A binder to this site has to accommodate charged side chains, nonpolar patches and exposed loop backbone, all close together. Burying a polar group costs it its water, so each needs a partner in return. The target is a bacterial peptidase M15A C-terminal domain-containing protein, and the binder is an antibody Fv. Every structure and binding outcome here is computed, not measured.

Target sequence: MYKYFKESELKNLDPKLCKMLDKARGFASVPFKITSGYRTPEKNKDVGGVKDSSHTQGLAVDLLVRDSTSGGKILLGLAKAGFKRFGFYKDGHIHVDIDKEKPSPCYWIK

Starting Fv: VH: EVQLVESGGGLVQPGGSLRLSCAASGFDFSYAEMHWVRQAPGKGLEWVASIIVNEGFTYYADSVKGRFTISADTSKNTAYLQMNSLRAEDTAVYYCARESDDNQIRLDYWGQGTLVTVSS VL: DIQMTQSPSSLSASVGDRVTITCRASQSVYIYLAWYQQKPGKAPKLLIYSATTLQSGVPSRFSGSRSGTDFTLTISSLQPEDFATYYCQQVKSLLWTFGQGTKVEIK

Predicted starting complex, target first:
């Protein structure tokens, strides 16, 4: 179905998000490792997610950033694919989502 | 089940070359992320190299970069480590290992290793 | 590179003892840390991944914990078969690194 992702990696994600991820991966030319995608409300609470997290709606993923160069390529690929909402986490993840109910464009650092 | 069998180790002189093989079975090798880890006699574990088989991305420890090349052949379900310009400090048991297939990053299966001895 | 400093280098303990091995990362690896057990002449065996998650088939006396960049492997009641060398490994960066190992000897 998608060029760069197994179906199991994209389970319960919005189809538009999946298409955008596939395009972003193509633009970035580096591996994407999805460390968090869809979360049940229970799982979201367990990991400290906010009540209306985009993850609980299948609208978000967290991608592992393993070094600064690959992180830059991931970011540029995501932006080129049309993502407009970015979370940067000191623990080494980039969050992206397509949640229309939230401010866009924007980024945050946590 | 999942099996990883290394081969190709042996005695080689400094400056020489050797190619190690890791024959894999019991999982979908084309989506595999394969690693080489070595252990010098009496010493600890040292990560050497990795490959994402279907995408061809490769990564190397600084100690081997430029001298070693990791590769894979999906038609043979086999990963390789081409070792050039070998040095005495490359003497070790070389393990191949598989990265887990569930994005929960870990080396969940290991081969039994093959010994490489670099000596005059 | 991310250095993993493991301590102690070796220890001796009796069957039934609680054993604690620590590993410190030189910078944040978040939860991307694994623990391995290696017996003489054998390949390493995975015990714990994601800092605290027990690998399937591993006895429940093994547990892992994280506090910032400090990681701990605990064996709650040491058994004779737990004689081995234990390694931590960070898997956060593209350049994976192991701790130097902790040899556990049974008195």
């Amino acid at each position: 179905m998608y060029k760069y992702f197994k179906e199991s990696e994209l389970k319960n994600l919005d189809p538009k998000l999946c298409k955008m991820l596939d395009k972003a991966r193509g633009f970035a030319s580096v591996p994407f490792k999805i460390t968090s995608g869809y979360r049940t409300p229970e799982k979201n609470k367990d990991v400290g997610g906010v009540k209306d997290s985009s993850h609980t709606q299948g609208l978000a993923v967290d991608l592992l950033v393993r070094d600064s160069t690959s992180g830059g390529k991931i970011l540029l690929g995501l932006a080129k694919a049309g993502f407009k909402r970015f979370g940067f986490y000191k623990d080494g993840h980039i969050h992206v989502d397509i949640d229309k109910e939230k401010p866009s464009p924007c980024y945050w650092i946590k | 089940e999942v099996q990883l069998v290394e081969s190709g180790g042996g005695l080689v002189q400094p400056g020489g070359s050797l190619r190690l093989s890791c024959a894999a079975s019991g999982f979908d090798f084309s989506y595999a992320e394969m690693h080489w880890v070595r252990q010098a006699p009496g010493k600890g574990l040292e990560w050497v190299a990795s490959i994402i088989v279907n995408e061809g991305f490769t990564y190397y420890a600084d100690s081997v970069k430029g001298r070693f090349t990791i590769s894979a052949d999906t038609s043979k379900n086999t990963a390789y480590l081409q070792m050039n310009s070998l040095r005495a400090e490359d003497t070790a048991v070389y393990y191949c290992a598989r990265e887990s297939d569930d994005n929960q990053i870990r080396l969940d299966y290991w081969g039994q290793g093959t010994l490489v001895t670099v000596s005059s | 590179d991310i250095q993993m400093t493991q301590s102690p280098s070796s220890l001796s303990a009796s069957v039934g003892d609680r054993v604690t091995i620590t590993c410190r990362a030189s910078q944040s690896v978040y939860i991307y840390l694994a623990w391995y057990q290696q017996k003489p002449g054998k390949a390493p065996k995975l015990l714990i991944y994601s800092a605290t998650t027990l690998q399937s088939g591993v006895p429940s006396r093994f547990s892992g914990s994280r506090s910032g960049t400090d990681f701990t492997l605990t064996i709650s009641s040491l058994q004779p078969e737990d004689f081995a060398t234990y390694y931590c490994q960070q898997v956060k960066s593209l350049l994976w690194t192991f701790g130097q190992g902790t040899k556990v000897e049974i008195k």

Numbering is sequential along each chain. Binder residues are marked VH or VL, and unmarked residues belong to the target. Each candidate is built on and compared with the baseline, the best design so far.

## Candidate 1: VH 103 and VL 95

Computationally, the binder carrying N to Y at VH position 103 and L to P at VL position 95 binds much less well than the baseline. VH N103, in CDR-H3, lies against K33 and hydrogen-bonds to the backbone of I34, while VL L95, in CDR-L3, has no stable contact. The variant cannot be placed reliably on the target. Tyrosine may be too bulky for that backbone contact, or proline may distort CDR-L3; the two effects cannot be separated.

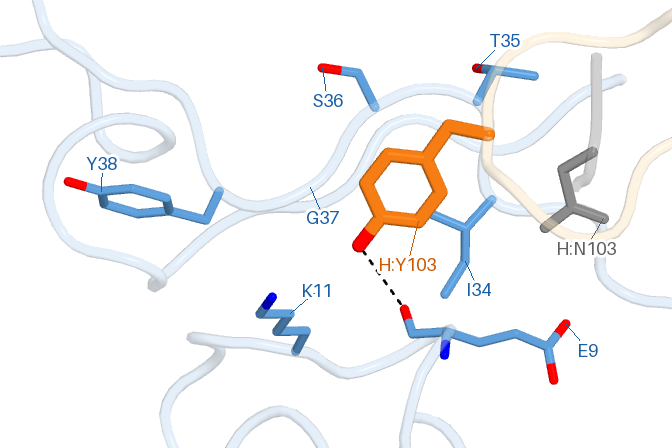
N to Y at VH position 103 near target E9, I34 and T35, with the old side chain gray, the new one orange and target residues blue. Only one of the repeated predictions is pictured each time, with dashes for its possible hydrogen bonds; the description keeps to bonds found in a majority of the models.

## Candidate 2: VH 57

F to M at VH position 57 sharply weakens predicted binding. VH F57, in CDR-H2, covers R25 and the loop residues S29, V30 and P31. With methionine, no dependable binding arrangement emerges. Both side chains are hydrophobic, so the flat, rigid shape of the ring probably matters.

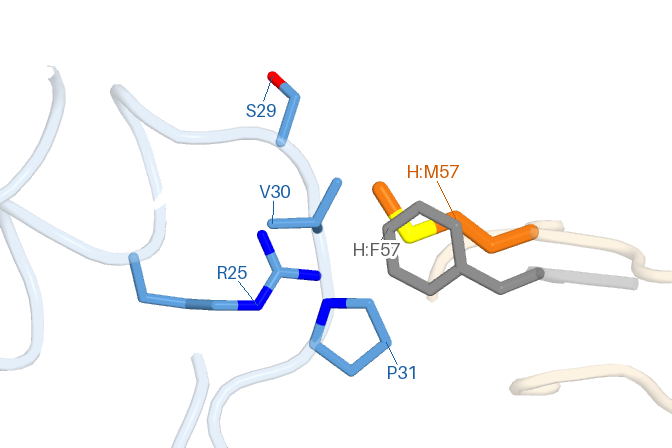
F to M at VH position 57, with target R25, S29, V30 and P31.

## Candidate 3: VH 57

Per the model, F to K at VH position 57 probably lowers affinity a great deal. The ring's contacts around V30 and P31 give way to an uncertain complex. Lysine plausibly fits poorly because it brings a flexible, positively charged chain to a nonpolar patch bordered by R25.

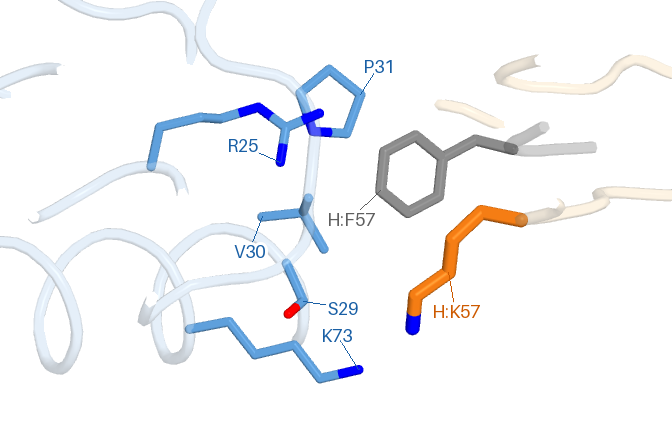
F to K at VH position 57, with target R25, V30, P31 and K73.

## Candidate 4: VL 96

The binder with W to Y at VL position 96 is a stronger predicted hit than the baseline. In CDR-L3, VL W96 only grazes R66, whereas tyrosine rests against it and forms a hydrogen bond. The smaller ring with its hydroxyl seems to suit arginine, which offers both a flat face and hydrogen-bond donors. This mutation joins the baseline.

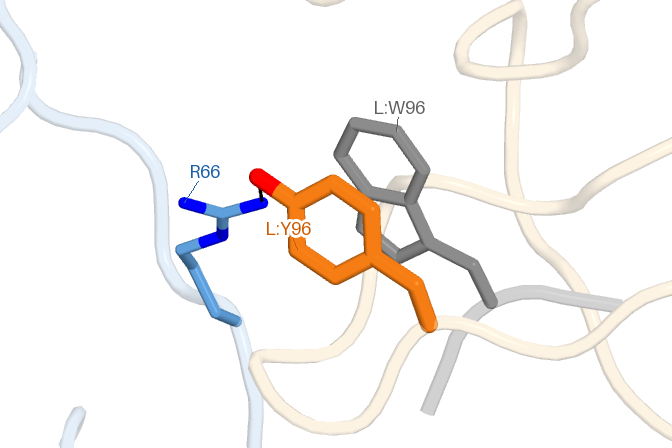
W to Y at VL position 96, with target R66.

## Candidate 5: VH 31

Introduce Y to D at VH position 31 and what you get is a steep decline in predicted binding. VH Y31, in CDR-H1, lies along K6, and the aspartate variant has no well-defined position on the target. An acid beside a lysine looks attractive, but it probably cannot replace the broad surface that the ring offers.

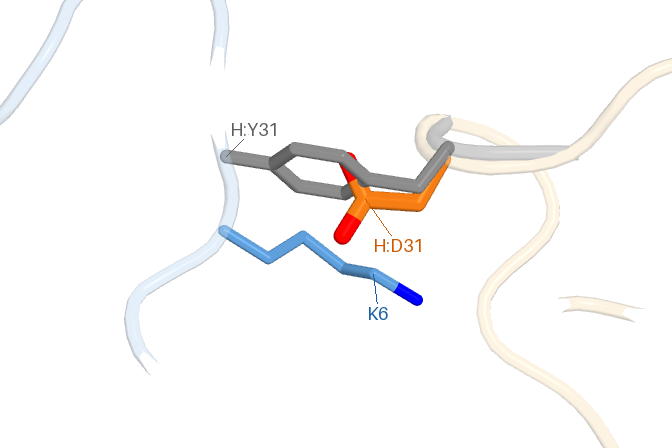
Y to D at VH position 31 beside target K6, with the variant overlaid on the earlier design's pose.

## Candidate 6: VL 32

Computationally, Y to R at VL position 32 compares very unfavorably with the baseline. VL Y32, in CDR-L1, sits against L64 on a target strand. With arginine, the complex is no longer predicted with confidence. A likely reason is that leucine offers nothing to compensate a partly buried charge.

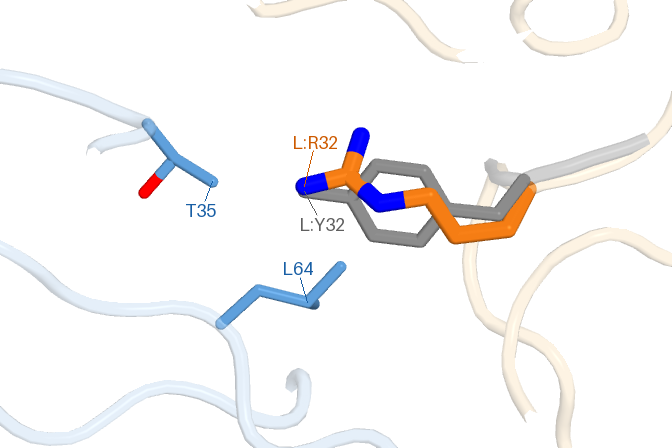
Y to R at VL position 32 near target T35 and L64, with the variant overlaid on the earlier design's pose.

## Candidate 7: VL 93 and VL 96

Together, S to I at VL position 93 and Y to F at VL position 96 weaken predicted binding. VL residue 93 only brushes R66, before and after. VL F96 still lies against R66 but loses the hydrogen bond, and VL K92 loses its bond to the V65 backbone. This fits a useful role for the tyrosine hydroxyl, although the isoleucine could also be disturbing CDR-L3.

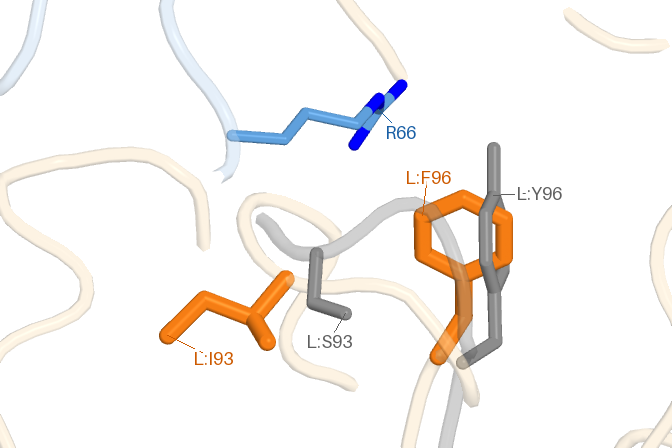
Y to F at VL position 96 and S to I at VL position 93, with target R66.

## Candidate 8: VH 57

Per the model, F to Y at VH position 57 probably causes a large drop in affinity. Phenylalanine fits against R25 and the S29 to P31 loop, yet adding one hydroxyl leaves the binding arrangement unresolved. Aromatic character alone is apparently not enough. The hydroxyl may lack room or a partner, though the contacts do not settle this.

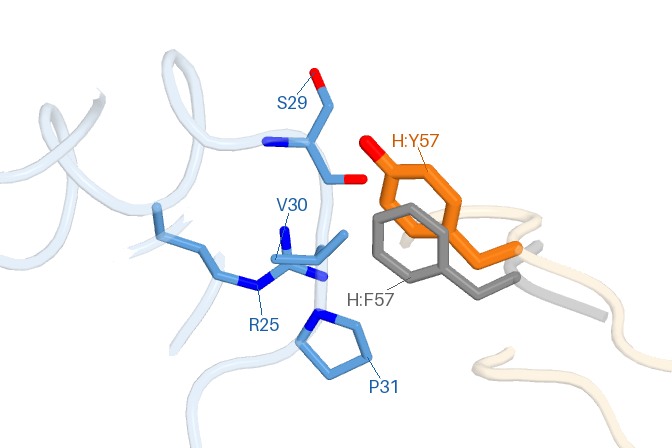
F to Y at VH position 57, with target R25, S29, V30 and P31.

## Candidate 9: VH 105 and VL 32

The binder with I to D at VH position 105 and Y to D at VL position 32 is a far weaker predicted hit. In the baseline, VH I105 of CDR-H3 leans on K33 and VL Y32 on L64. The variant finds no convincing placement. Both mutations trade nonpolar surface for a short acid that is costly to bury, and either could be responsible.

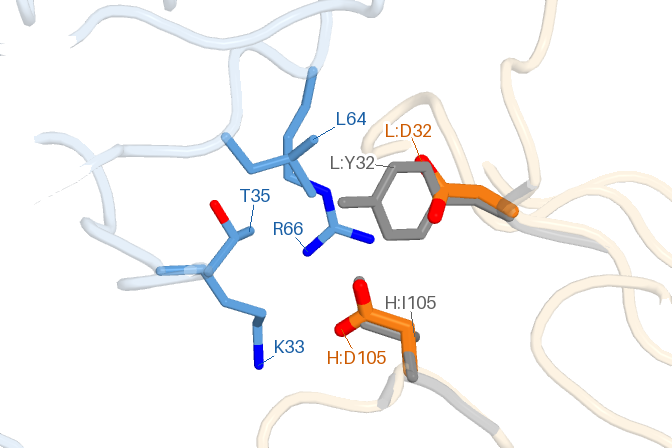
I to D at VH position 105 and Y to D at VL position 32 near target K33, T35, L64 and R66, with the variant overlaid on the earlier design's pose.

## Candidate 10: VL 30

Introduce Y to S at VL position 30 and predicted binding falls sharply. VL Y30, in CDR-L1, rests against D91, and with serine the model cannot settle on a complex. Serine may simply be too short to engage that target loop.

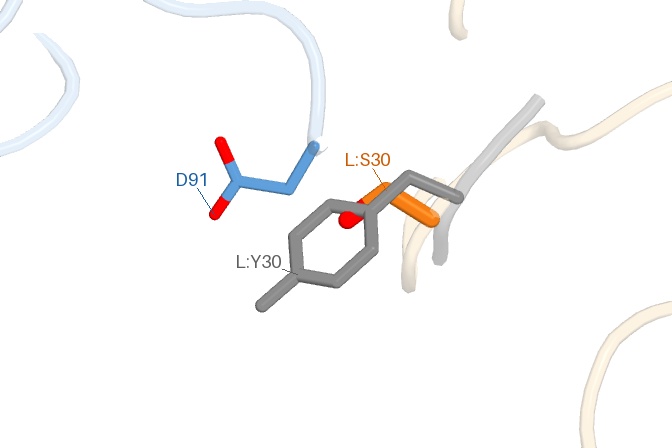
Y to S at VL position 30, with target D91.

## Candidate 11: VL 30 and VL 93

Computationally, the binder carrying Y to K at VL position 30 and S to D at VL position 93 binds far less well than the baseline. The original residues touch D91 and, faintly, R66, respectively. Each new charge could in principle pair with its neighbor, but no trustworthy complex results. Opposite charges do not guarantee a workable geometry, and it is unclear which mutation does the damage.

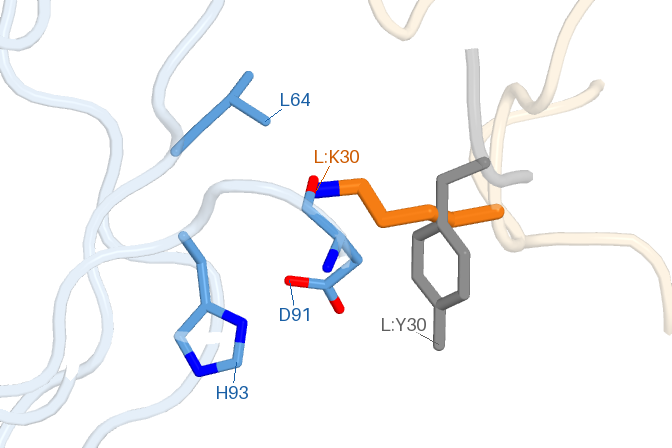
Y to K at VL position 30, with target L64, D91 and H93.

## Candidate 12: VH 55

E to K at VH position 55 weakens predicted binding. In the baseline, VH E55 of CDR-H2 touches Y4 and forms a salt bridge with R25, on a target helix. Lysine keeps the Y4 contact but loses the bridge. The decline most likely comes from replacing an attractive charge pair with two positive charges.

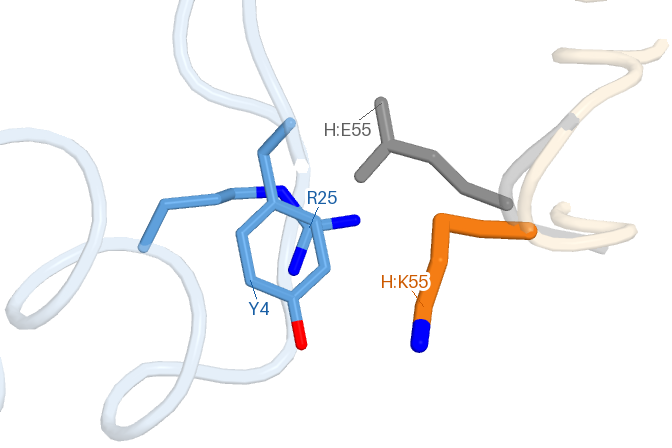
E to K at VH position 55, with target Y4 and R25.

## Candidate 13: VL 30

Per the model, Y to F at VL position 30 probably leaves affinity about the same. Phenylalanine preserves the contact with D91 and also reaches H93. The tyrosine hydroxyl therefore seems dispensable here, and the added contact brings no clear benefit. The baseline keeps tyrosine.

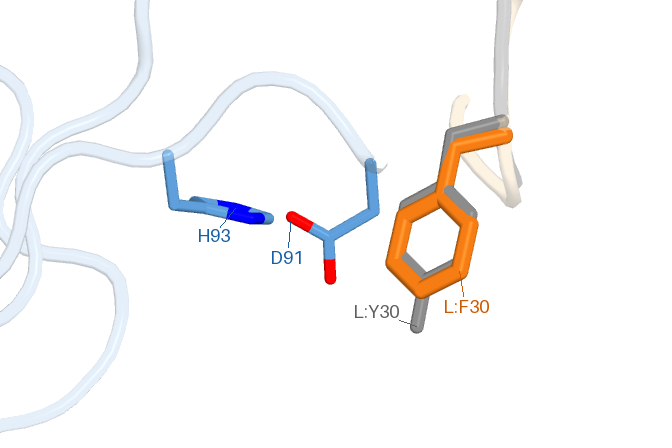
Y to F at VL position 30, with target D91 and H93.

## Candidate 14: VH 33 and VH 57

The binder with E to I at VH position 33 and F to M at VH position 57 is a weaker predicted hit. VH E33, in CDR-H1, gives up its salt bridge with K33, and neither new residue holds a stable contact. VL Y96 also stops lying against R66. Meanwhile, VH D101 gains a salt bridge with K6, and the VH D102 backbone hydrogen-bonds to K33. These gains apparently fall short of the losses. The contacts do not clearly explain why the pair is less damaging than methionine alone.

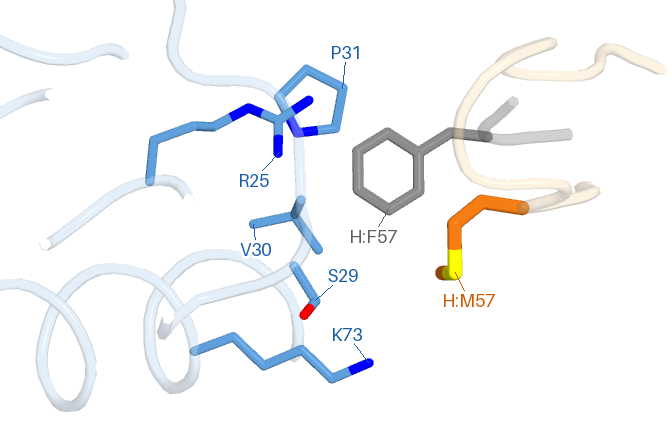
F to M at VH position 57, with target R25, V30, P31 and K73.

## Candidate 15: VH 55 and VL 30

Introduce E to D at VH position 55 and Y to N at VL position 30, and what you get is a large improvement in predicted binding. VH D55 retains both the Y4 contact and the R25 salt bridge with a shorter side chain. VL N30 replaces the ring's contact with a hydrogen bond to the D91 backbone, which its amide may reach where serine could not.

Elsewhere, VH Y31 and VH N54 gain hydrogen bonds to the backbones of Y2 and K3, respectively, and VH D101 forms a salt bridge with K6. VH F57 releases R25 and S29 but stays on V30 and P31. This suggests that the Fv settles closer to the target's N-terminal segment. Neither mutation can be credited alone, and both join the baseline.

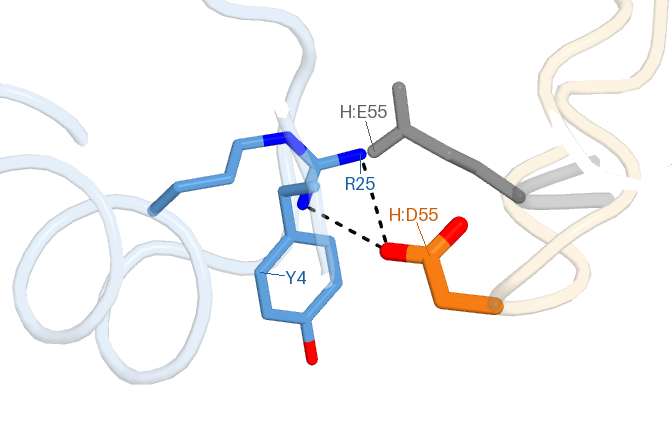
E to D at VH position 55, with target Y4 and R25.

## Candidate 16: VH 52 and VH 103

Computationally, I to L at VH position 52 with N to S at VH position 103 compares very unfavorably with the baseline. In CDR-H2, leucine contacts P31 just as isoleucine does. VH S103 keeps the hydrogen bond to the I34 backbone and touches T35, but it loses asparagine's hydrogen bond to E9 and its close fit against K33 and I34. Those losses are a plausible cause, although leucine's different branching may contribute.

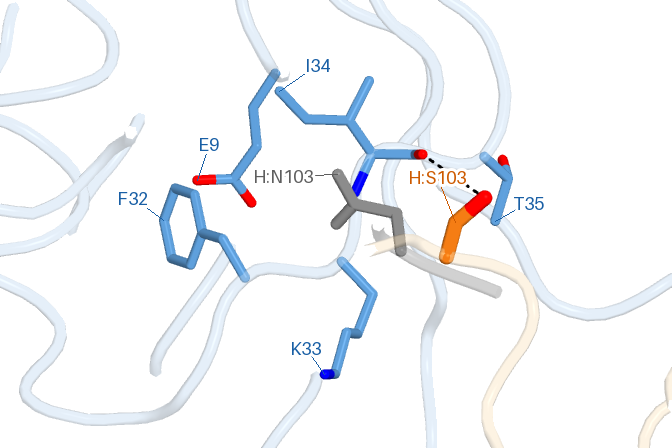
N to S at VH position 103, with target E9, K33, I34 and T35.

## What the target wants

The best design is candidate 15, which carries E to D at VH position 55, Y to N at VL position 30 and W to Y at VL position 96. Its interface is modelled with confidence, and its predicted binding is far better than that of the starting Fv.

Final Fv: VH: EVQLVESGGGLVQPGGSLRLSCAASGFDFSYAEMHWVRQAPGKGLEWVASIIVNDGFTYYADSVKGRFTISADTSKNTAYLQMNSLRAEDTAVYYCARESDDNQIRLDYWGQGTLVTVSS VL: DIQMTQSPSSLSASVGDRVTITCRASQSVNIYLAWYQQKPGKAPKLLIYSATTLQSGVPSRFSGSRSGTDFTLTISSLQPEDFATYYCQQVKSLLYTFGQGTKVEIK

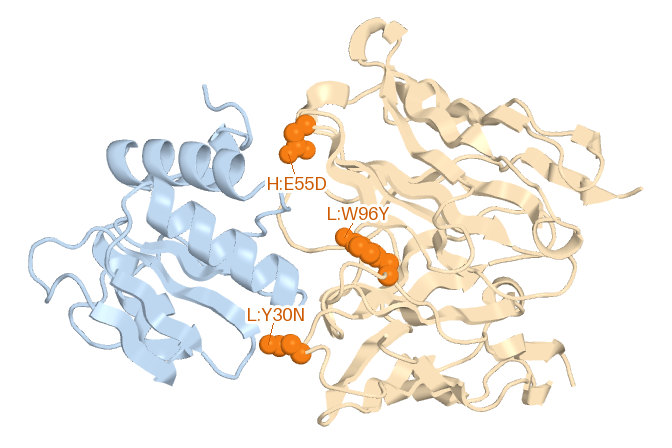
The final complex, with the target pale blue, the binder pale orange and side chains that differ from the start as orange spheres.

On VH, the predictions favor acids facing the target's basic residues: VH D55 at R25, VH E33 and VH E99 at K33, and VH D101 at K6. Alongside them, they favor phenylalanine at VH 57 over V30 and P31, and tyrosine at VH 31 along Y4, F5 and K6. VH I52 and VH I105 supply nonpolar contact with P31 and K33, while the amide of VH N103 links E9 with the I34 backbone.

On VL, they favor tyrosine at VL 96 against R66, which the backbones of VL V91 and VL K92 also hold, and tyrosine at VL 32 against L64. At VL 30, the best design uses asparagine to reach the D91 backbone, though either tyrosine or phenylalanine serves in the earlier baseline.

The predictions argue against a positive charge facing R25, serine at VL 30, and methionine, lysine or even tyrosine at VH 57. Above all, they discourage trading a well-seated ring for a charged residue merely because an opposite charge lies nearby.